The binder, a nanobody, covered a patch of loops on a reactive intermediate/imine deaminase from Desulfonatronum, a surface mixing hydrophobic side chains with polar and charged ones. All structures here were modeled, so every effect on binding is a prediction rather than a measurement.

Target sequence: MKHCIATPDAPKAIGPYSQAVRTGNLLFLSGQLPLDPQTMQFVPGGIAEQTRQVLTNARAVLKAAGSDLEQVVKATVLLKDMNDFAAMNGVYGEFFTSDHPARSTFQVAKLPLDALVEIELIAEIQE

Starting nanobody: QVKLQQSGGGLVQPGGSLRLSCAASESLSRFPIMGWYRQAPGNQRELVATILDDGSTYYADSVKGRFTISRDNAKNTVYLQMNNLEPGDTAVYYCNLGSLDGDRLSDIYWGQGTQVTVSS

Folding the sequences together gives this model.
Amino acid sequence: MKHCIATPDAPKAIGPYSQAVRTGNLLFLSGQLPLDPQTMQFVPGGIAEQTRQVLTNARAVLKAAGSDLEQVVKATVLLKDMNDFAAMNGVYGEFFTSDHPARSTFQVAKLPLDALVEIELIAEIQE
Amino acid sequence: QVKLQQSGGGLVQPGGSLRLSCAASESLSRFPIMGWYRQAPGNQRELVATILDDGSTYYADSVKGRFTISRDNAKNTVYLQMNNLEPGDTAVYYCNLGSLDGDRLSDIYWGQGTQVTVSS
């Protein structure tokens, strides 16, 4: 049975989507942007600061669904500029420290609101 | 193609009031995220206020109780009412609007900037 997840600790959904959807033991997160959940504006700074906020938002959604980072099985990282990979990856490695999820990373033509990075996750939920 | 035209700034004495306007060339229904920033000389641009399409608002601590963000959908205009102005409020003020394109957040648009000067 499909269950929609919402938390005020991550940016609210703007549009016809949920922050995450659970089906069975799998959780599918919408792509996260580097928005501050309180202001709905981007955090100041560049790729490192944006990646940190993206993953902070994603973790808040995971926790609201009864999951956390160690249960993530797939990450998809969308970059405005592939030259930002090393800086993004440095921050990413602070969040995913062991038993790393499967991952795709690639450059896109445009991200919403001119973001430098967007990350979507697939995770498991125990039980 | 979206154009934002700012107005309403100027010179004012401490304790005075100004209202900034940011008129969009399209319906405000396209912009679920609206905000005001300011930048004083030598400083980074800082967020002042945000209003969302559901009416919720945010204000920086330095302006709470003195500034009010609002919108008028009939005029496609976002406002910043600034009361009890202080010299520290002197800056160039910029509005921004974040758009939906179909079902997703798409573009961000910035106004041209409006100078506000508070001096005795």

Numbering runs sequentially along each chain, without an antibody scheme. Initially, the binder's framework and CDR2 lay against target T39, M40 and Q41, and CDR2 formed salt bridges with target K12. CDR3 reached target I14, P16, K110, L113 and D114. Each variant was made from, and compared with, the best design so far, called the parent sequence.

T50Q+L52M, both in CDR2, was predicted to bind far worse. T50 had grazed target T39 and Q41, and L52 had rested on target M40. The variant could not be placed reliably; the longer side chains may have crowded this area, but neither was tested alone.

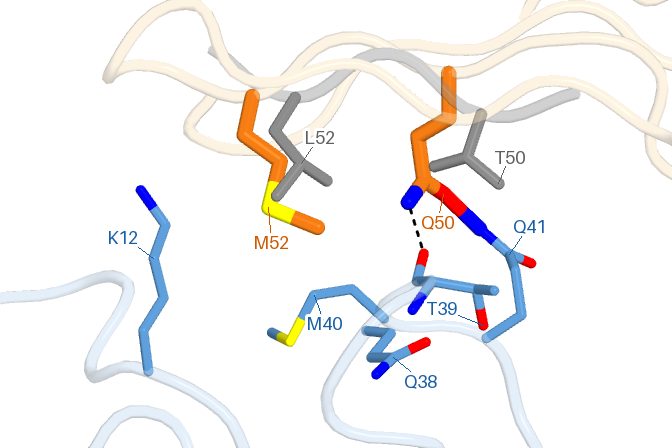
T50Q+L52M near target T39, M40 and Q41, with old side chains gray, new ones orange and target residues blue. Throughout, dashed lines are the polar contacts of just the one model drawn; some don't hold up in repeat predictions, and the text doesn't count them.

With S99V in CDR3, predicted binding was worse. Both serine and valine only brushed target L113, but nearby contacts shifted: binder L105 left target I14 and L113, and binder D103 left target P16. New contacts with target K110, P112 and D114 apparently did not compensate.

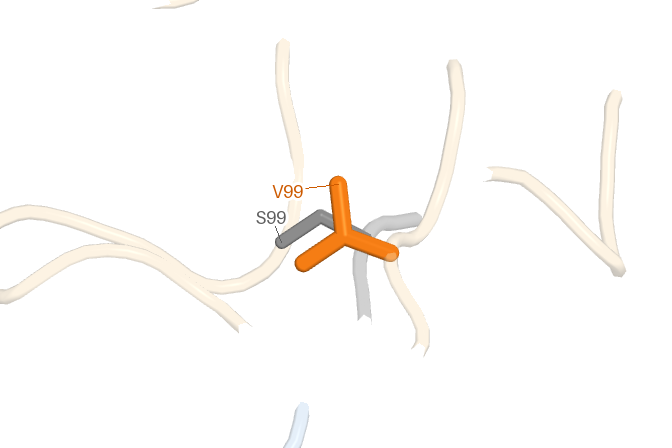
S99V, with no target residue close enough to be drawn.

L100M+I108R, both in CDR3, was predicted to bind better and became the parent sequence. Methionine kept leucine's packing on target I14. Arginine stayed on target L113, gave up isoleucine's contact with target D114 and hydrogen-bonded to target Q41, which also exchanged binder N96 for T50 as a partner. Arginine's long stem and polar tip plausibly suited this mixed surface, although the two changes were not separated.

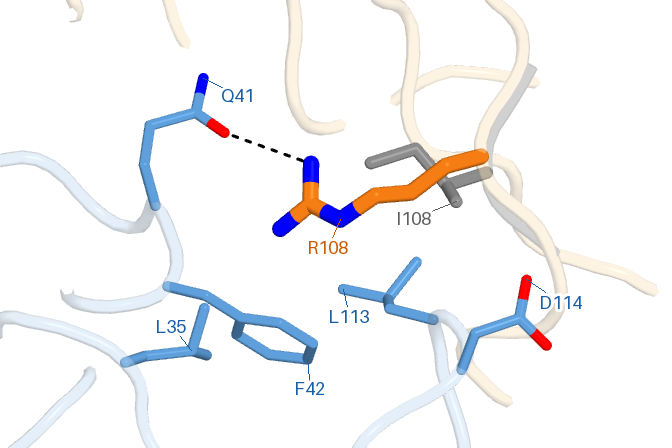
I108R beside target Q41, F42, L113 and D114.

The CDR3 pair S106F+D107N gave a variant predicted to bind worse. F106 kept the backbone hydrogen bond to target L113 and added packing on target P112. N107 removed a like-charge encounter with target D114 but reduced the salt bridge with target K110 to a hydrogen bond, possibly the greater cost.

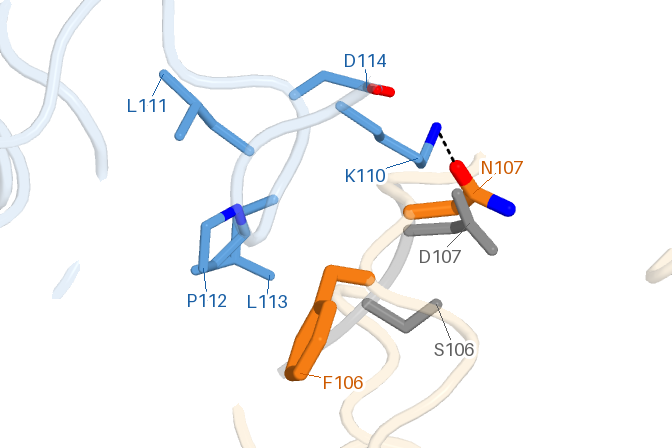
S106F+D107N beside target K110, P112, L113 and D114.

T50S+G98L was also predicted to bind worse. In CDR2, serine kept threonine's hydrogen bond to the target T39 backbone but lost the one to target Q41. In CDR3, leucine packed on target L113, which glycine had hardly reached, while binder R108 traded its bond to Q41 for packing on target F42. Leaving Q41 short of polar partners may have outweighed the added packing.

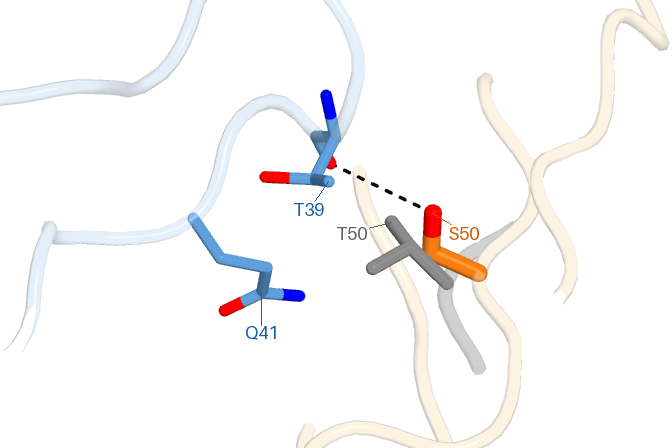
T50S beside target T39 and Q41.

For D103F in CDR3, the prediction was worse binding. Phenylalanine lay against target P16 just as aspartate had, so the contacts did not explain the decline.

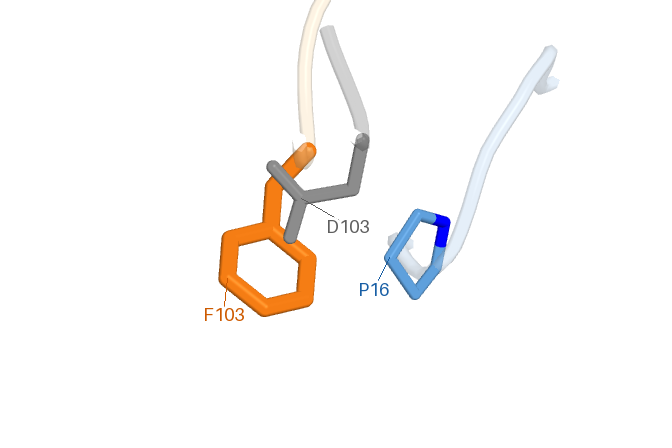
D103F beside target P16.

L52Y was predicted to bind far worse. Leucine had packed on target M40, and with tyrosine no dependable binding arrangement emerged. The ring was probably too bulky for this CDR2 position.

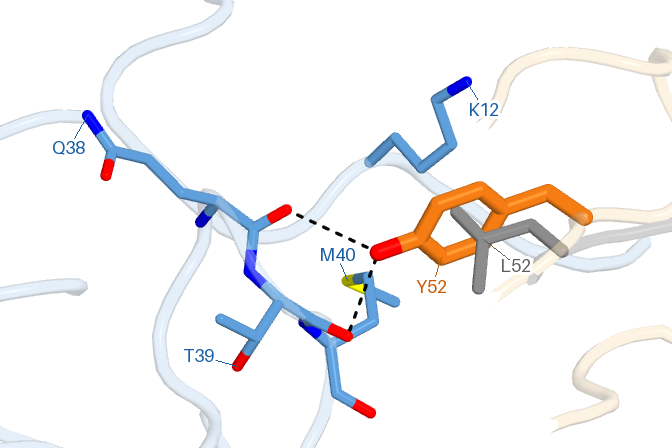
L52Y near target K12, T39 and M40.

Combining Y58E in CDR2 with R108K in CDR3 gave far worse predicted binding. The changes removed a ring lying on target T39 and an arginine engaging target Q41 and L113. The modeled complex was too uncertain to show new contacts, and either change could have been responsible.

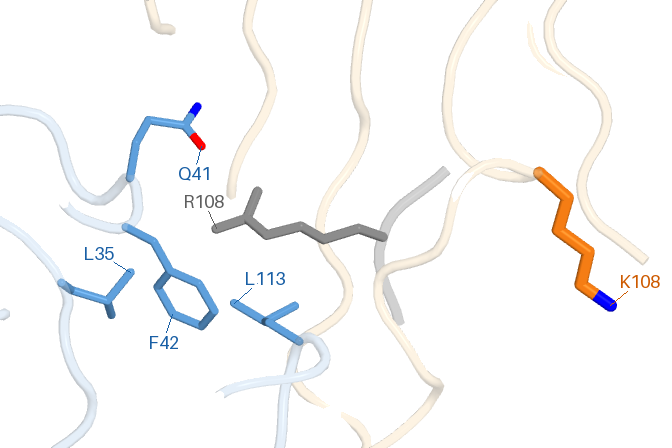
R108K laid onto the parent sequence's pose, near target Q41, F42 and L113.

M34Y, in CDR1, was likewise predicted to bind far worse. Methionine had scarcely met target Q41, yet the variant found no reliable placement. This position usually points into a nanobody's core, so tyrosine may have disturbed the fold beneath the loops.

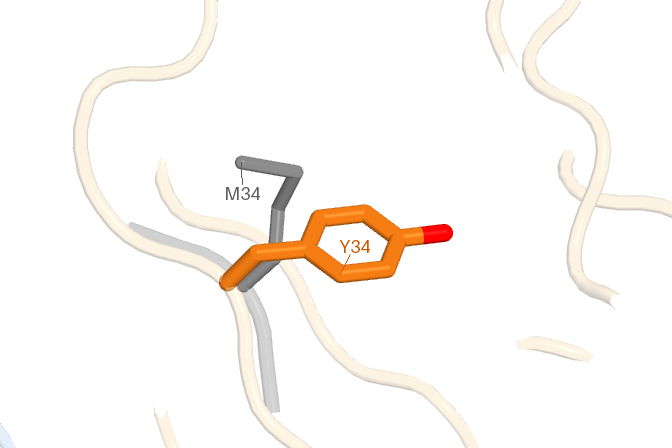
M34Y, with no target residue near enough to be shown.

The variant Y58H+S99F was predicted to bind worse. Histidine still packed on target T39, and phenylalanine, like serine, only skimmed target L113. Binder T50's hydrogen bond to target Q41 gave way to simple packing, a possible cause that could not be assigned to either change.

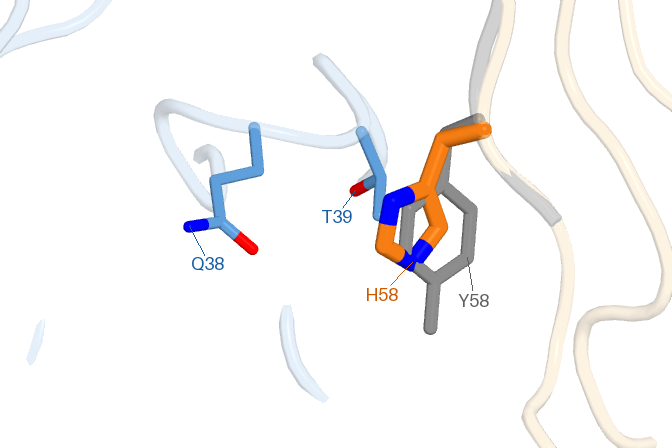
Y58H beside target Q38 and T39.

S56Y in CDR2 was predicted to bind better and was carried forward. Serine had made no lasting contact, whereas tyrosine packed on target Q38 and hydrogen-bonded to its backbone. A long side chain with a polar tip seemed able to span a gap that serine could not.

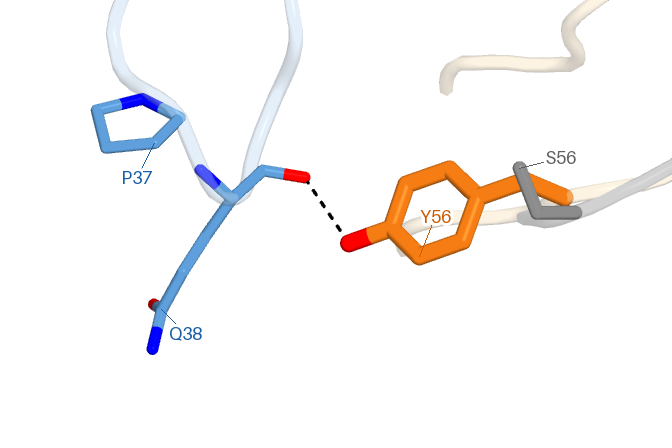
S56Y beside target P37 and Q38.

Changing that residue again, Y56L, led to worse predicted binding. Leucine lost both interactions with target Q38, and binder T50 stopped packing on target T39. Hydrophobicity alone apparently could not replace tyrosine's reach and hydroxyl.

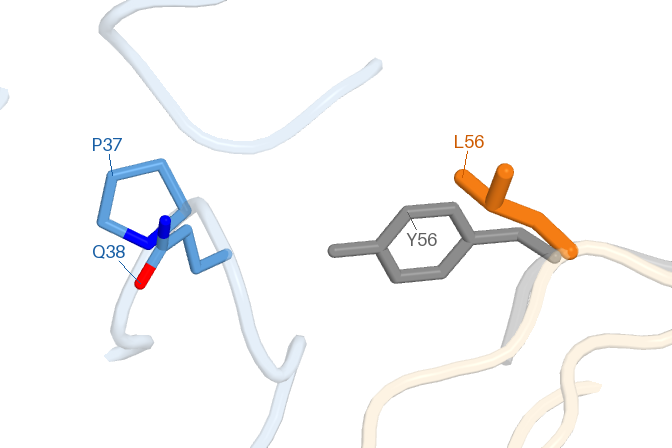
Y56L beside target P37 and Q38.

T50Y was predicted to bind far worse. Threonine had fitted against target T39, hydrogen-bonding to its backbone and to target Q41. The tyrosine variant could not be positioned with any certainty, suggesting too little room for a ring.

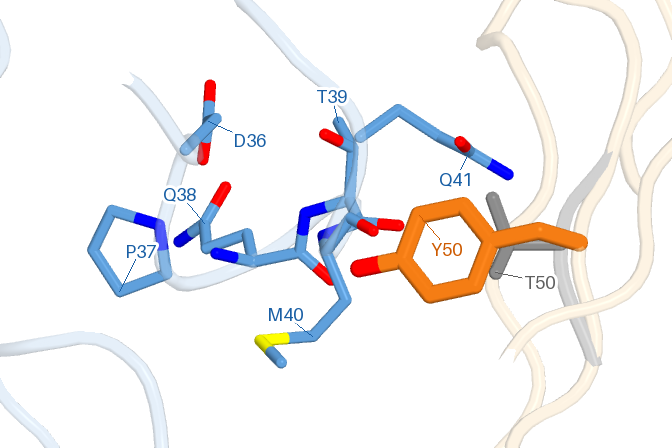
T50Y laid onto the parent sequence's pose, near target T39, M40 and Q41.

Reversing a charge with R108D made predicted binding far worse. Aspartate lost the hydrogen bond to target Q41 and kept only marginal contact with target L113. It was probably too short, and its charge ill suited to a hydrophobic neighbor.

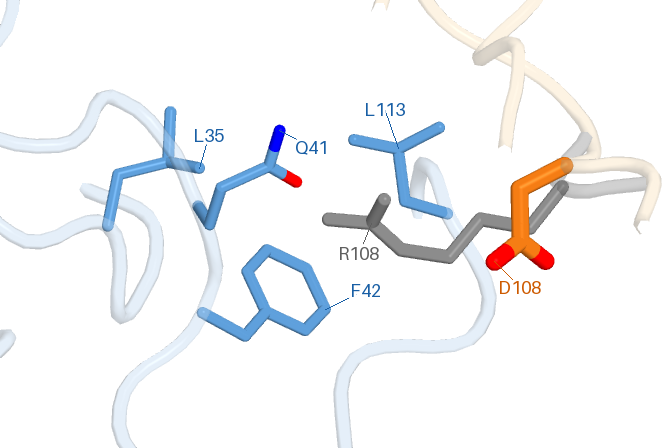
R108D near target Q41, F42 and L113.

G98Y was predicted to bind better, and it joined the parent sequence. Where glycine had just grazed target L113, tyrosine packed on target L113 and Q41 and hydrogen-bonded to Q41 and the target F42 backbone. Binder R108 moved from bonding with Q41 to packing on F42, as in the earlier variant containing L98, but tyrosine supplied a replacement bond that leucine could not. This seemed to outweigh lost packing of binder I33 on target I14 and binder Y56 on target Q38.

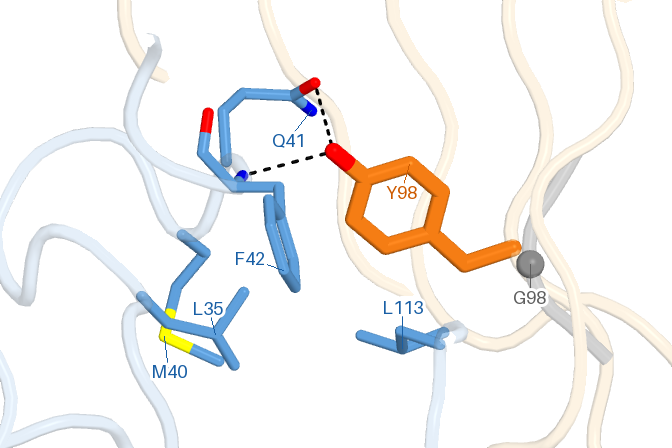
G98Y among target L35, M40, Q41, F42 and L113.

Y58V was predicted to bind worse. Valine hardly reached target Q38 and T39, which tyrosine had covered, and binder T50 lost its hydrogen bond to target Q41. That bond had also vanished in the variant containing H58, suggesting that tyrosine helped hold this region in place.

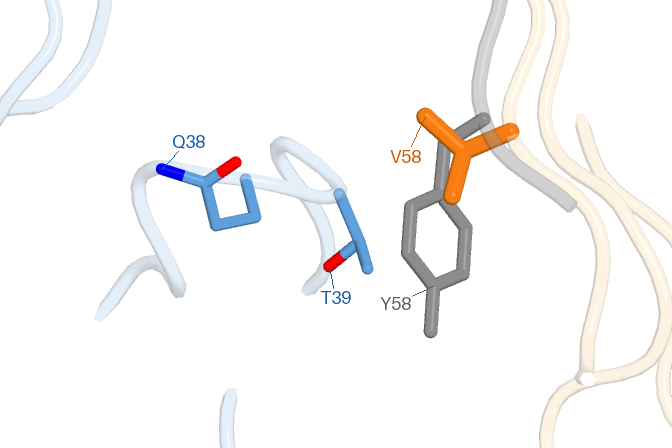
Y58V beside target Q38 and T39.

L52V was predicted to bind about as well as the parent sequence, which kept its leucine. Valine still packed on target M40, consistent with a site that accepted compact aliphatic groups.

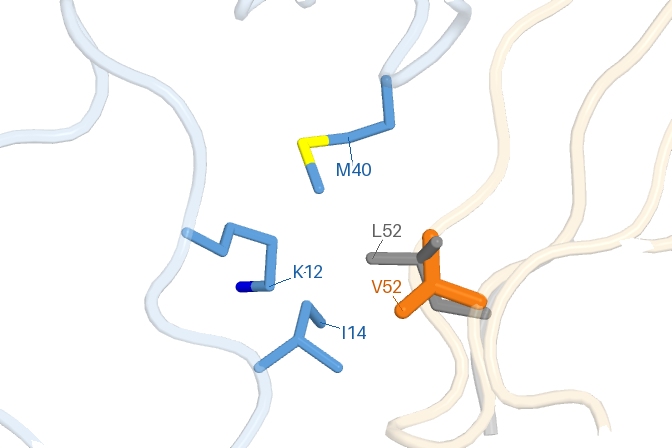
L52V near target K12, I14 and M40.

With D103L, predicted binding was essentially unchanged, and aspartate stayed. Leucine preserved the packing on target P16. Charge therefore seemed dispensable here, and phenylalanine's earlier penalty may have reflected its size or shape.

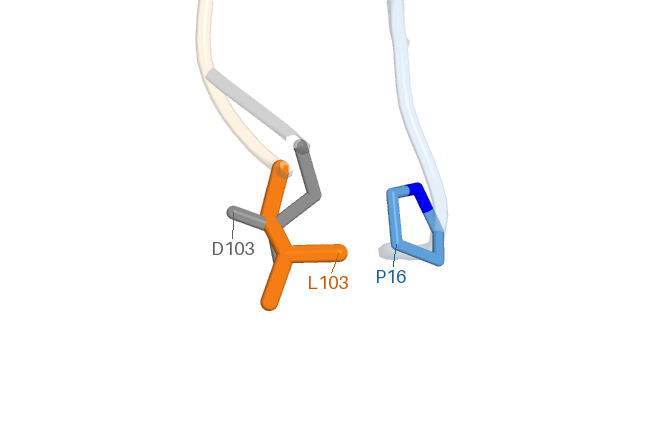
D103L beside target P16.

The best design carried S56Y+G98Y+L100M+I108R. It was predicted to bind far better than the starting nanobody, with a confidently modeled interface.

Final nanobody: QVKLQQSGGGLVQPGGSLRLSCAASESLSRFPIMGWYRQAPGNQRELVATILDDGYTYYADSVKGRFTISRDNAKNTVYLQMNNLEPGDTAVYYCNLYSMDGDRLSDRYWGQGTQVTVSS

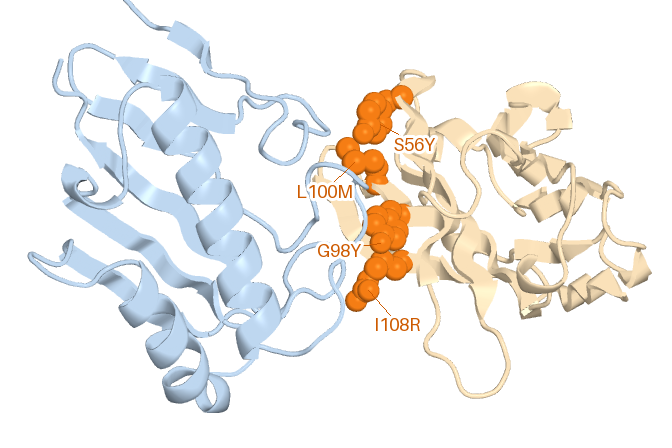
The whole final complex, with the target pale blue, the binder pale orange and side chains differing from the start as orange spheres.

Taken together, the predictions favored a binder that surrounded target Q41 with hydrogen-bonding partners, here Y37, T50 and Y98, while covering target L113 and I14 with CDR3 side chains, including L105 and M100. They favored tyrosines at binder positions 56 and 98, long enough to bond to the target backbone, and at 58 to cover target Q38 and T39. Binder position 50 suited threonine, 52 suited leucine or valine against target M40, and 108 suited arginine lying along target F42 and L113. The best design also retained salt bridges from binder D54 to target K12 and binder D107 to target K110, and a backbone bond from binder S106 to target L113, though none was tested in isolation. The predictions disfavored aromatic rings at binder positions 34, 50, 52 and 103, valine at 58 or 99, aspartate at 108, and trading hydrogen bonds to target Q38 or Q41 for hydrophobic bulk alone.